Scientist: The target is a bacterial nucleotidyltransferase, and the site spans helices, strands and nearby loops. The binder is an antibody Fv, numbered sequentially along each chain.

Target: MIHAGNNMTELTESKLVEITERLVHALHPKQVVLFGSHAWGQPHKDSDADLLVIVEKEGEPGYRLAQQAYRALYGVRYPCDVIVHTAEEVERAKQVKTSLLRRIVEQGRVLYG

Starting binder: VH: QVQLVQSGAEVKKPGSSVKVSCKASGGSISIFGISWVRQAPGQGLEWMGWINLRNGKINYAQKFQGRVIITADESSNTAYMELNSLKSEDTAVYYCAKLVVLNLSRNPNSYIIFMHIWGQGTMVTVSS VL: DIVLTQTPLSLPVSLGDQASISCRSSQSLVDSGGNTHLHWYLQKPGQSPKLLIFKVSNRASGVPDRFSGSGSGTDFTLKISRVEAEDLGVYFCSQSLRGDYITFGAGTKLELK

The predicted pose of the binder on its target:
Amino acid sequence: MIHAGNNMTELTESKLVEITERLVHALHPKQVVLFGSHAWGQPHKDSDADLLVIVEKEGEPGYRLAQQAYRALYGVRYPCDVIVHTAEEVERAKQVKTSLLRRIVEQGRVLYG
Amino acid sequence: QVQLVQSGAEVKKPGSSVKVSCKASGGSISIFGISWVRQAPGQGLEWMGWINLRNGKINYAQKFQGRVIITADESSNTAYMELNSLKSEDTAVYYCAKLVVLNLSRNPNSYIIFMHIWGQGTMVTVSS
Amino acid sequence: DIVLTQTPLSLPVSLGDQASISCRSSQSLVDSGGNTHLHWYLQKPGQSPKLLIFKVSNRASGVPDRFSGSGSGTDFTLKISRVEAEDLGVYFCSQSLRGDYITFGAGTKLELK
């Protein structure tokens, strides 16, 4: 069986473990949550692994935490889209019915925490 | 990459205790757990217990409850397993292993636990 | 206690053979979240055990695709499509259903005829 695919691997459970362990090691988060098409939709071959990393509190600016996350995922060979928020930000966002963070927490797949 | 290096072989007398160390490099033990497994000569694997410093939880196999003490020192990045009241049947290679503890489902109480990276093993011989 | 029974205990093969190892659990290894807590380890001669497969069928990083795991509930199988010399050793199945008690099968020694 041959598709118009390439060496891009599927988002396997082993890949999710690898991604999650790297993020946990780098950021020491409270939670890691998979969201988007791989969690609540119909993923395509070009779909990124969408990840929310929830940290206890910011010791650095949010853009630095995101940079740390992307550095931790270097060499994973699966496209990832990572957002990082504090637990406090997530709790505030959960009070907004239409917020993405609320949807992620309610409908996402928890990988860690 | 995480590596685990264990202390050297020991020869002990019955009734004494042994304390085996497991030093991690390439990652902090404060964010992952350490499991201890032993293997008597020519025998299979026997789980002794684990420590997870992230959540502070320690679990012991019932067979070893009361005889095994598992600890860790974050400042030295080292885990320890102490086995008391040694008997000849405690002669074995003792392994430490890095735990992978992941919640791979929406159920917050659904954890997957397995041992990814193992130390080289420490031979403990108990003889009179 | 959850008892894991492996068969066979010894499996003589020639290089290139297909090999199949069975692990049967005294209880279902499926948790309330749908995860099945059955893992396989390989201990090569003179070495520490290494993770081969986790959660029934997921190959650990770096494990060749000639290894496959399958099964459900209480009955599990590890298959090697073409045995190579580096595959020789003892294979252990292991369960971690509640995380507070881990057990191993007795092991299956894969050895040359």

Colleague: All the structures and binding effects here are predicted, and none is measured.

Scientist: What does heavy-chain N to I at position 103 do?

Colleague: N103, in CDR-H3, pairs its backbone with target L111. The mutation scores below the start, which stays the template, our best design so far. No reliable pose emerges, but a beta-branched side chain may distort that pairing.

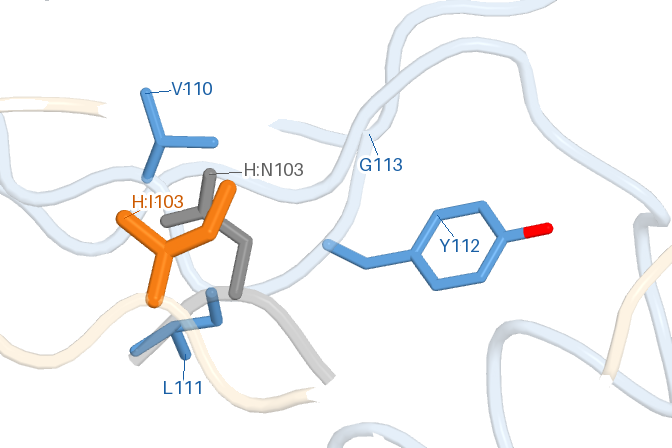
Heavy-chain N to I at position 103, with the old side chain gray, the new orange, and target V110, L111, Y112 and G113 blue. The close-ups each come from a single predicted structure, whose polar contacts are dashed; only those that persist from model to model count as bonds in the text.

Scientist: And heavy-chain G to Y at position 26, with light-chain F to W at position 54?

Colleague: G26 grazes target H25, while the framework residue F54 rests against target E13, S14 and V17. Predicted affinity decreases. The pose is uncertain, though either larger ring could crowd the helix.

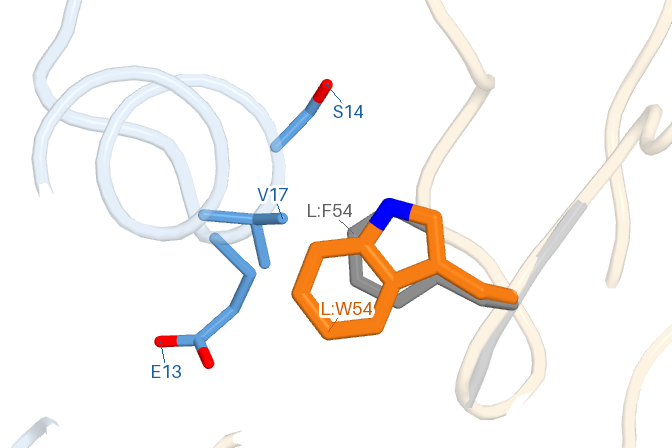
Light-chain F to W at position 54, overlaid on the template's pose beside target E13, S14 and V17.

Scientist: What about light-chain F to Y at position 54 alone, against those same residues?

Colleague: It is predicted to impair binding. There is no dependable pose, but the added hydroxyl may be costly to bury.

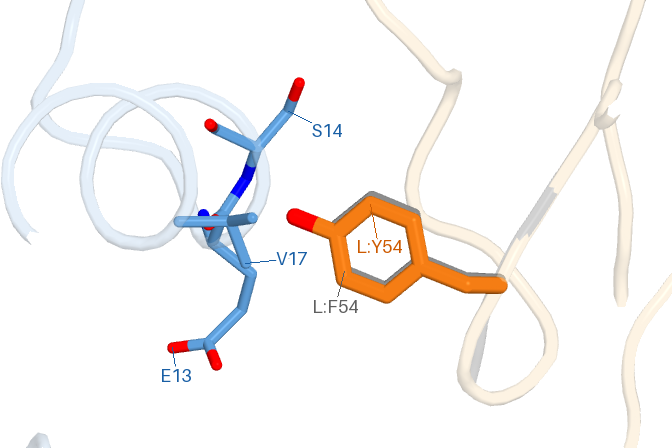
Light-chain F to Y at position 54, overlaid beside target E13, S14 and V17.

Scientist: Heavy-chain S to L at position 105, with light-chain S to Y at position 61?

Colleague: These serines brush target V110 and S14, respectively. The pair is predicted to be harmful. With the pose unresolved, the contacts offer no explanation.

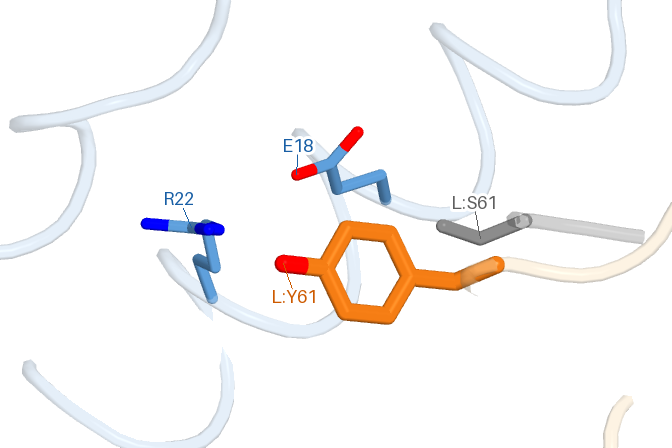
Light-chain S to Y at position 61, with target E18 and R22.

Scientist: Suppose heavy-chain L to V at position 99 accompanies N to I at position 103?

Colleague: L99 skims target E21, and N103 bonds to target L111. This scores below the template, without a settled pose. Isoleucine alone also scores lower, so valine's effect is unclear.

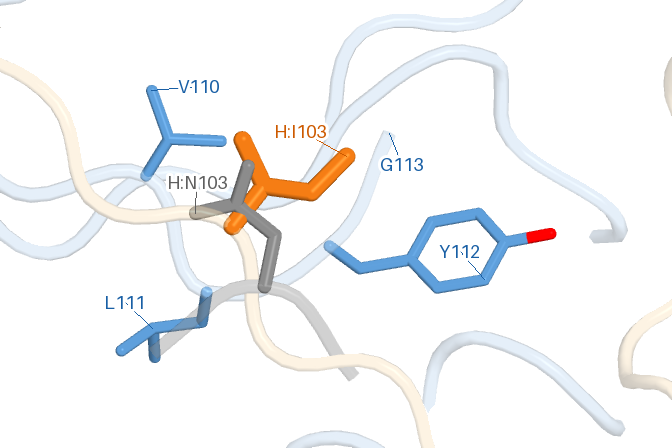
Heavy-chain N to I at position 103, with target V110 through G113.

Scientist: How does heavy-chain H to N at position 116 fare?

Colleague: H116, in CDR-H3, lightly contacts target E21. The mutation is predicted to improve binding and enters the template. Asparagine touches E21 just as lightly, so the contacts don't explain the gain.

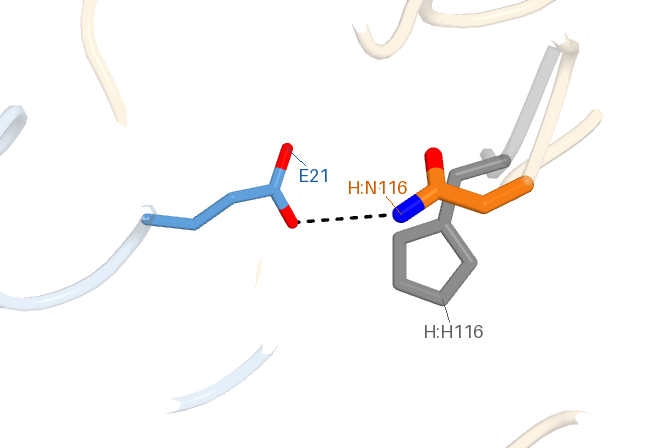
Heavy-chain H to N at position 116, beside target E21.

Scientist: Next, heavy-chain R to G at position 54 and light-chain N to Q at position 58?

Colleague: R54 lies against target Y112 and hydrogen-bonds to it, while N58 meets target E13. Predicted affinity decreases sharply, with no reliable pose. Losing arginine's contacts is a plausible cause, though glutamine may contribute.

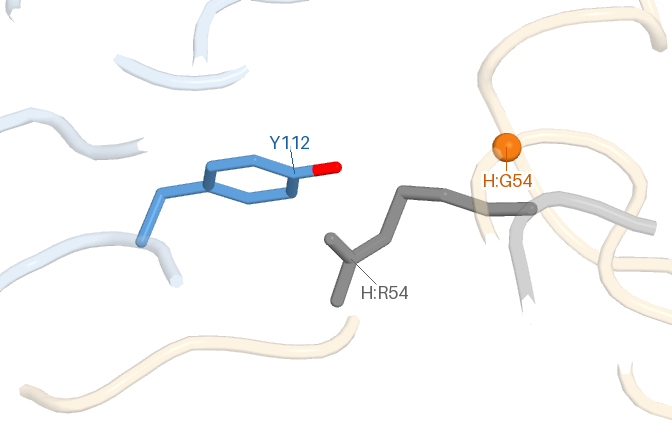
Heavy-chain R to G at position 54, beside target Y112.

Scientist: This round combines heavy-chain S to N at position 30 and L to G at position 104 with light-chain F to Y at position 54.

Colleague: S30 has no stable contact, L104 grazes target E13 and R109 through L111, and F54 covers the helix. The variant scores far below the template and cannot be placed confidently. Glycine may loosen CDR-H3, compounding tyrosine's cost.

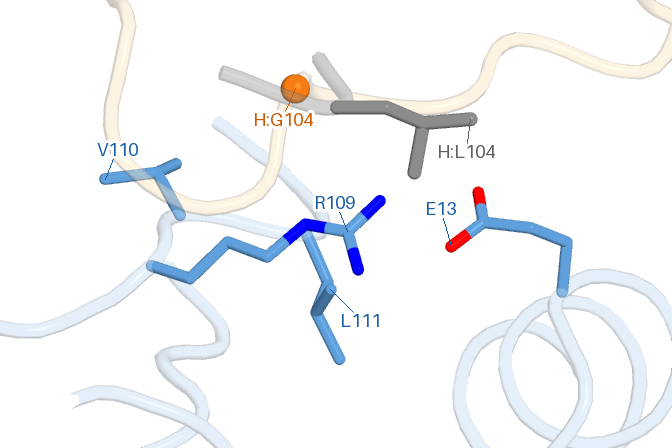
Heavy-chain L to G at position 104, overlaid beside target E13 and R109 through L111.

Scientist: What of heavy-chain L to D at position 104, R to N at position 106 and N to K at position 116?

Colleague: All three touch the target lightly: L104 around V110, R106 along E106 through V110, and N116 at E21. The set is predicted to be very harmful. The pose is uncertain, but aspartate may suit the nonpolar strand residues poorly.

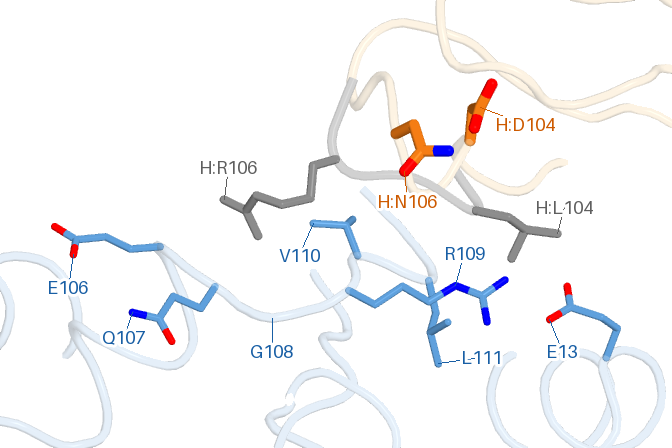
Heavy-chain L to D at position 104 and R to N at position 106, overlaid beside target E13 and E106 through L111.

Scientist: And heavy-chain L to F at position 102 and L to G at position 104, plus light-chain F to Y at position 54?

Colleague: L102 nestles against target V17, T20 and Y112, while L104 skims the strand and F54 meets the helix. This is predicted to impair binding greatly. No clear pose results, and several nonpolar contacts may be disturbed together.

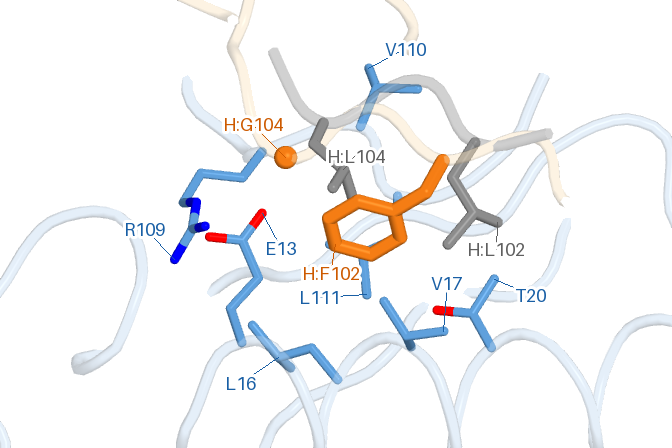
Heavy-chain L to F at position 102 and L to G at position 104, with target V17, T20 and L111.

Scientist: Heavy-chain I to G at position 31, with Y to K at position 111?

Colleague: I31, in CDR-H1, sits against target V24, H25 and H28, whereas Y111 has no lasting contact. Predicted affinity increases, and both mutations join the template. G31 only brushes H25, and K111 makes no steady contact. Heavy-chain N103 gains packing against target Y112 as heavy-chain R54 loses it, and heavy-chain L104 gains a backbone bond to target V110. CDR-H3 may be settling closer, though neither mutation can be credited alone.

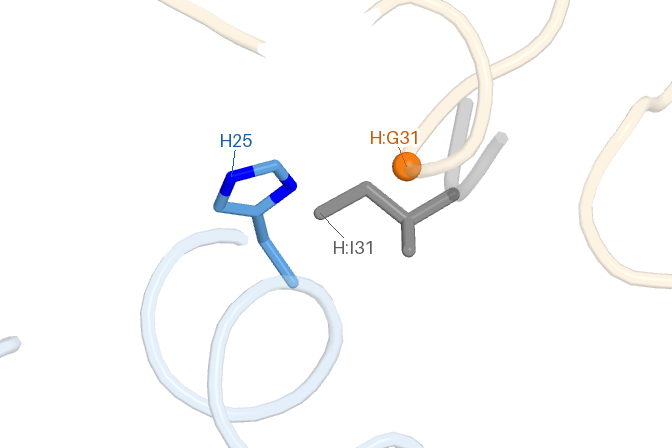
Heavy-chain I to G at position 31 near target H25, with the old binder overlaid on the new pose.

Scientist: How about heavy-chain L to I at position 104 and P to F at position 108, with light-chain N to Y at position 58?

Colleague: L104 now pairs with the backbone of target V110 and L111, P108 grazes target G113, and N58 contacts target E13. The variant scores far below the template. Its pose is unresolved, but branching and proline loss could reshape the loop.

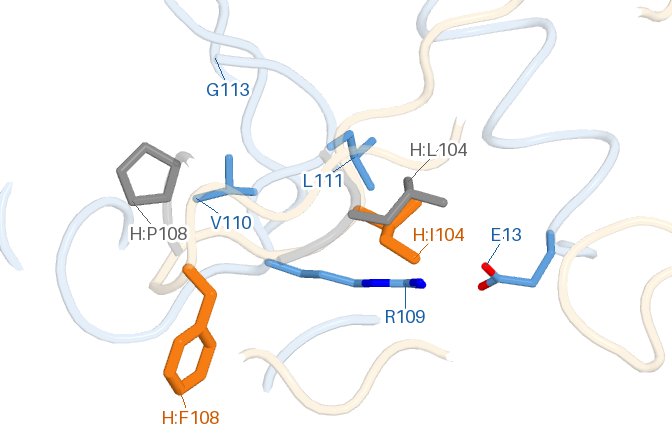
Heavy-chain L to I at position 104 and P to F at position 108, overlaid beside target V110, L111 and G113.

Scientist: And heavy-chain L to F at position 102 with light-chain F to Y at position 54?

Colleague: Both original residues lean on target V17 and its neighbors. Predicted affinity decreases steeply, without a trustworthy pose. Two enlarged side chains may overcrowd that patch.

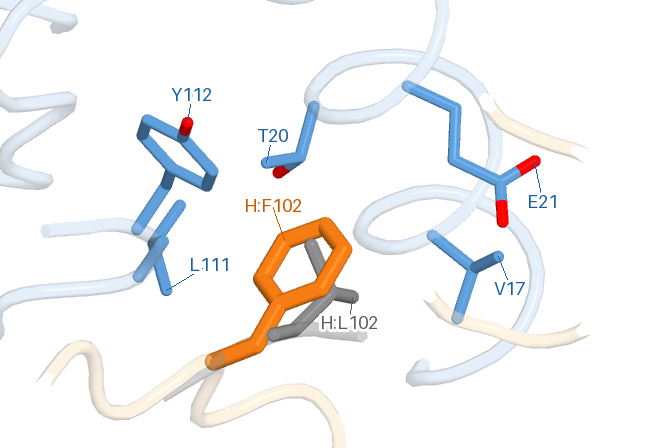
Heavy-chain L to F at position 102, with target V17, T20 and Y112.

Scientist: Consider heavy-chain R to K at position 54, L to F at position 102 and R to S at position 106.

Colleague: Here R54 rests on target H28, L102 spans V17, T20 and Y112, and R106 bonds to the target backbone at V105, E106 and G108. The combination is predicted to be harmful. K54 bonds to target K30's backbone, F102 trades target Y112 for L16 and L111, and S106 merely grazes target R109. Despite new bonds elsewhere, losing R106's bonds and heavy-chain N103's contacts with target Y112 and G113 may dominate.

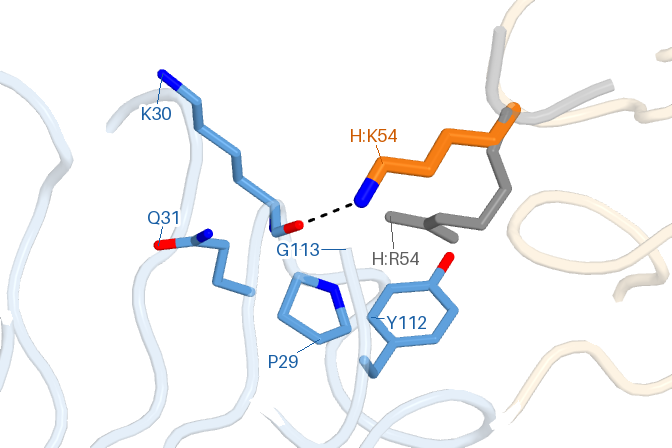
Heavy-chain R to K at position 54 near target P29, K30 and Y112, with the old binder overlaid on the new pose.

Scientist: What follows from heavy-chain G to I at position 31, N to Y at position 52 and V to I at position 101?

Colleague: G31 brushes target H25, N52 lacks a steady contact, and V101 skims target Y112. The set is predicted to be helpful and becomes the template. The restored I31 covers target V24 and H28, Y52 and I101 graze Y112, and light-chain R59's backbone bonds to target S14. Renewed nonpolar packing may help, but no mutation is isolated.

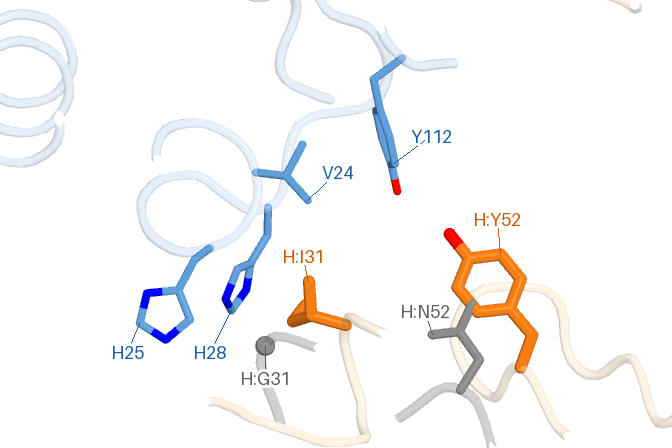
Heavy-chain G to I at position 31 and N to Y at position 52, with target V24, H25, H28 and Y112.

Scientist: Heavy-chain I to T at position 31, R to K at position 106 and N to D at position 107?

Colleague: I31 has that packing, R106 lightly touches target A39 and Q107 through V110, and N107 has no stable partner. This scores below the template. T31 keeps the packing and adds a backbone bond to target Y112, K106 grazes target R109, and D107 stays free. Among other shifts, heavy-chain L104 loses its bond to target V110 and its packing against L111, which may outweigh the gains.

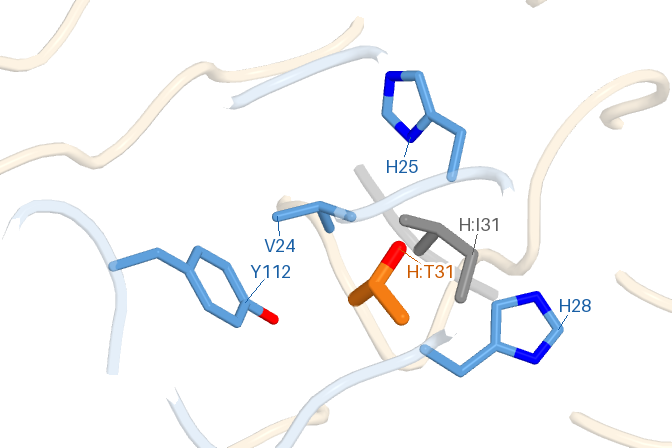
Heavy-chain I to T at position 31, with target V24, H25, H28 and Y112.

Scientist: And heavy-chain L to W at position 104, with light-chain K to R at position 55 and S to T at position 61?

Colleague: L104's backbone bonds to target R109 and V110, K55 forms a salt bridge with target E13, and S61 brushes target S14. Predicted affinity decreases greatly. W104 reaches target L16 and V17, R55 keeps the bridge, and T61 bonds to S14. However, position 104's backbone bonds vanish, suggesting that tryptophan displaces the loop.

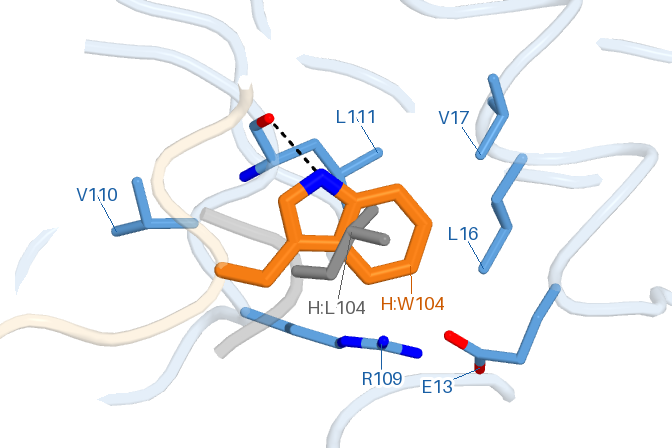
Heavy-chain L to W at position 104, with target L16, V17 and R109 through L111.

Scientist: Which design ranks highest?

Colleague: The template from round 15, which scores far above the start, with a moderately confident interface. It differs from the start by heavy-chain Y52, I101, K111 and N116.

Its sequence: VH: QVQLVQSGAEVKKPGSSVKVSCKASGGSISIFGISWVRQAPGQGLEWMGWIYLRNGKINYAQKFQGRVIITADESSNTAYMELNSLKSEDTAVYYCAKLVILNLSRNPNSKIIFMNIWGQGTMVTVSS VL: DIVLTQTPLSLPVSLGDQASISCRSSQSLVDSGGNTHLHWYLQKPGQSPKLLIFKVSNRASGVPDRFSGSGSGTDFTLKISRVEAEDLGVYFCSQSLRGDYITFGAGTKLELK

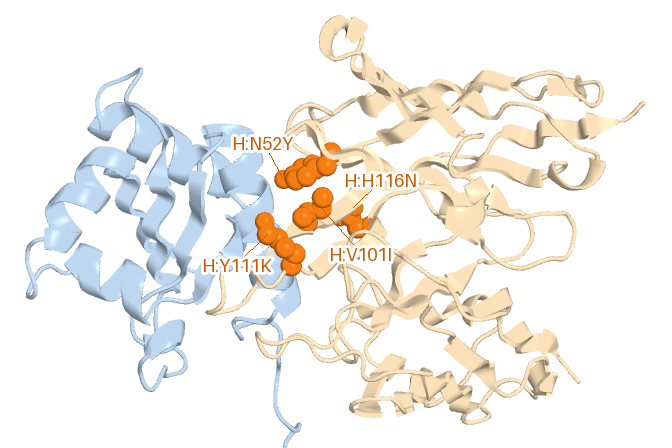
The final complex, with the target pale blue, the binder pale orange and changed side chains as orange spheres.

Scientist: So what does this target want?

Colleague: The predictions favor heavy-chain N103, L104 and S105 pairing their backbones with the target strand at V110 and L111. Around them, they favor moderate aliphatic side chains, with heavy-chain L102 on target V17, T20 and Y112, and I31 on target V24 and H28. Heavy-chain R54 supplies hydrogen bonds, and light-chain F54 lays a plain phenyl ring on the helix. Heavy-chain K98 and light-chain K55 complement target E21 and E13.

The clearest things to avoid are isoleucine at heavy-chain 103 and tyrosine at light-chain 54. Aromatic bulk at heavy-chain 102, or replacing heavy-chain R54, L104 or R106, also looks unfavorable, though that evidence comes only from combined mutations.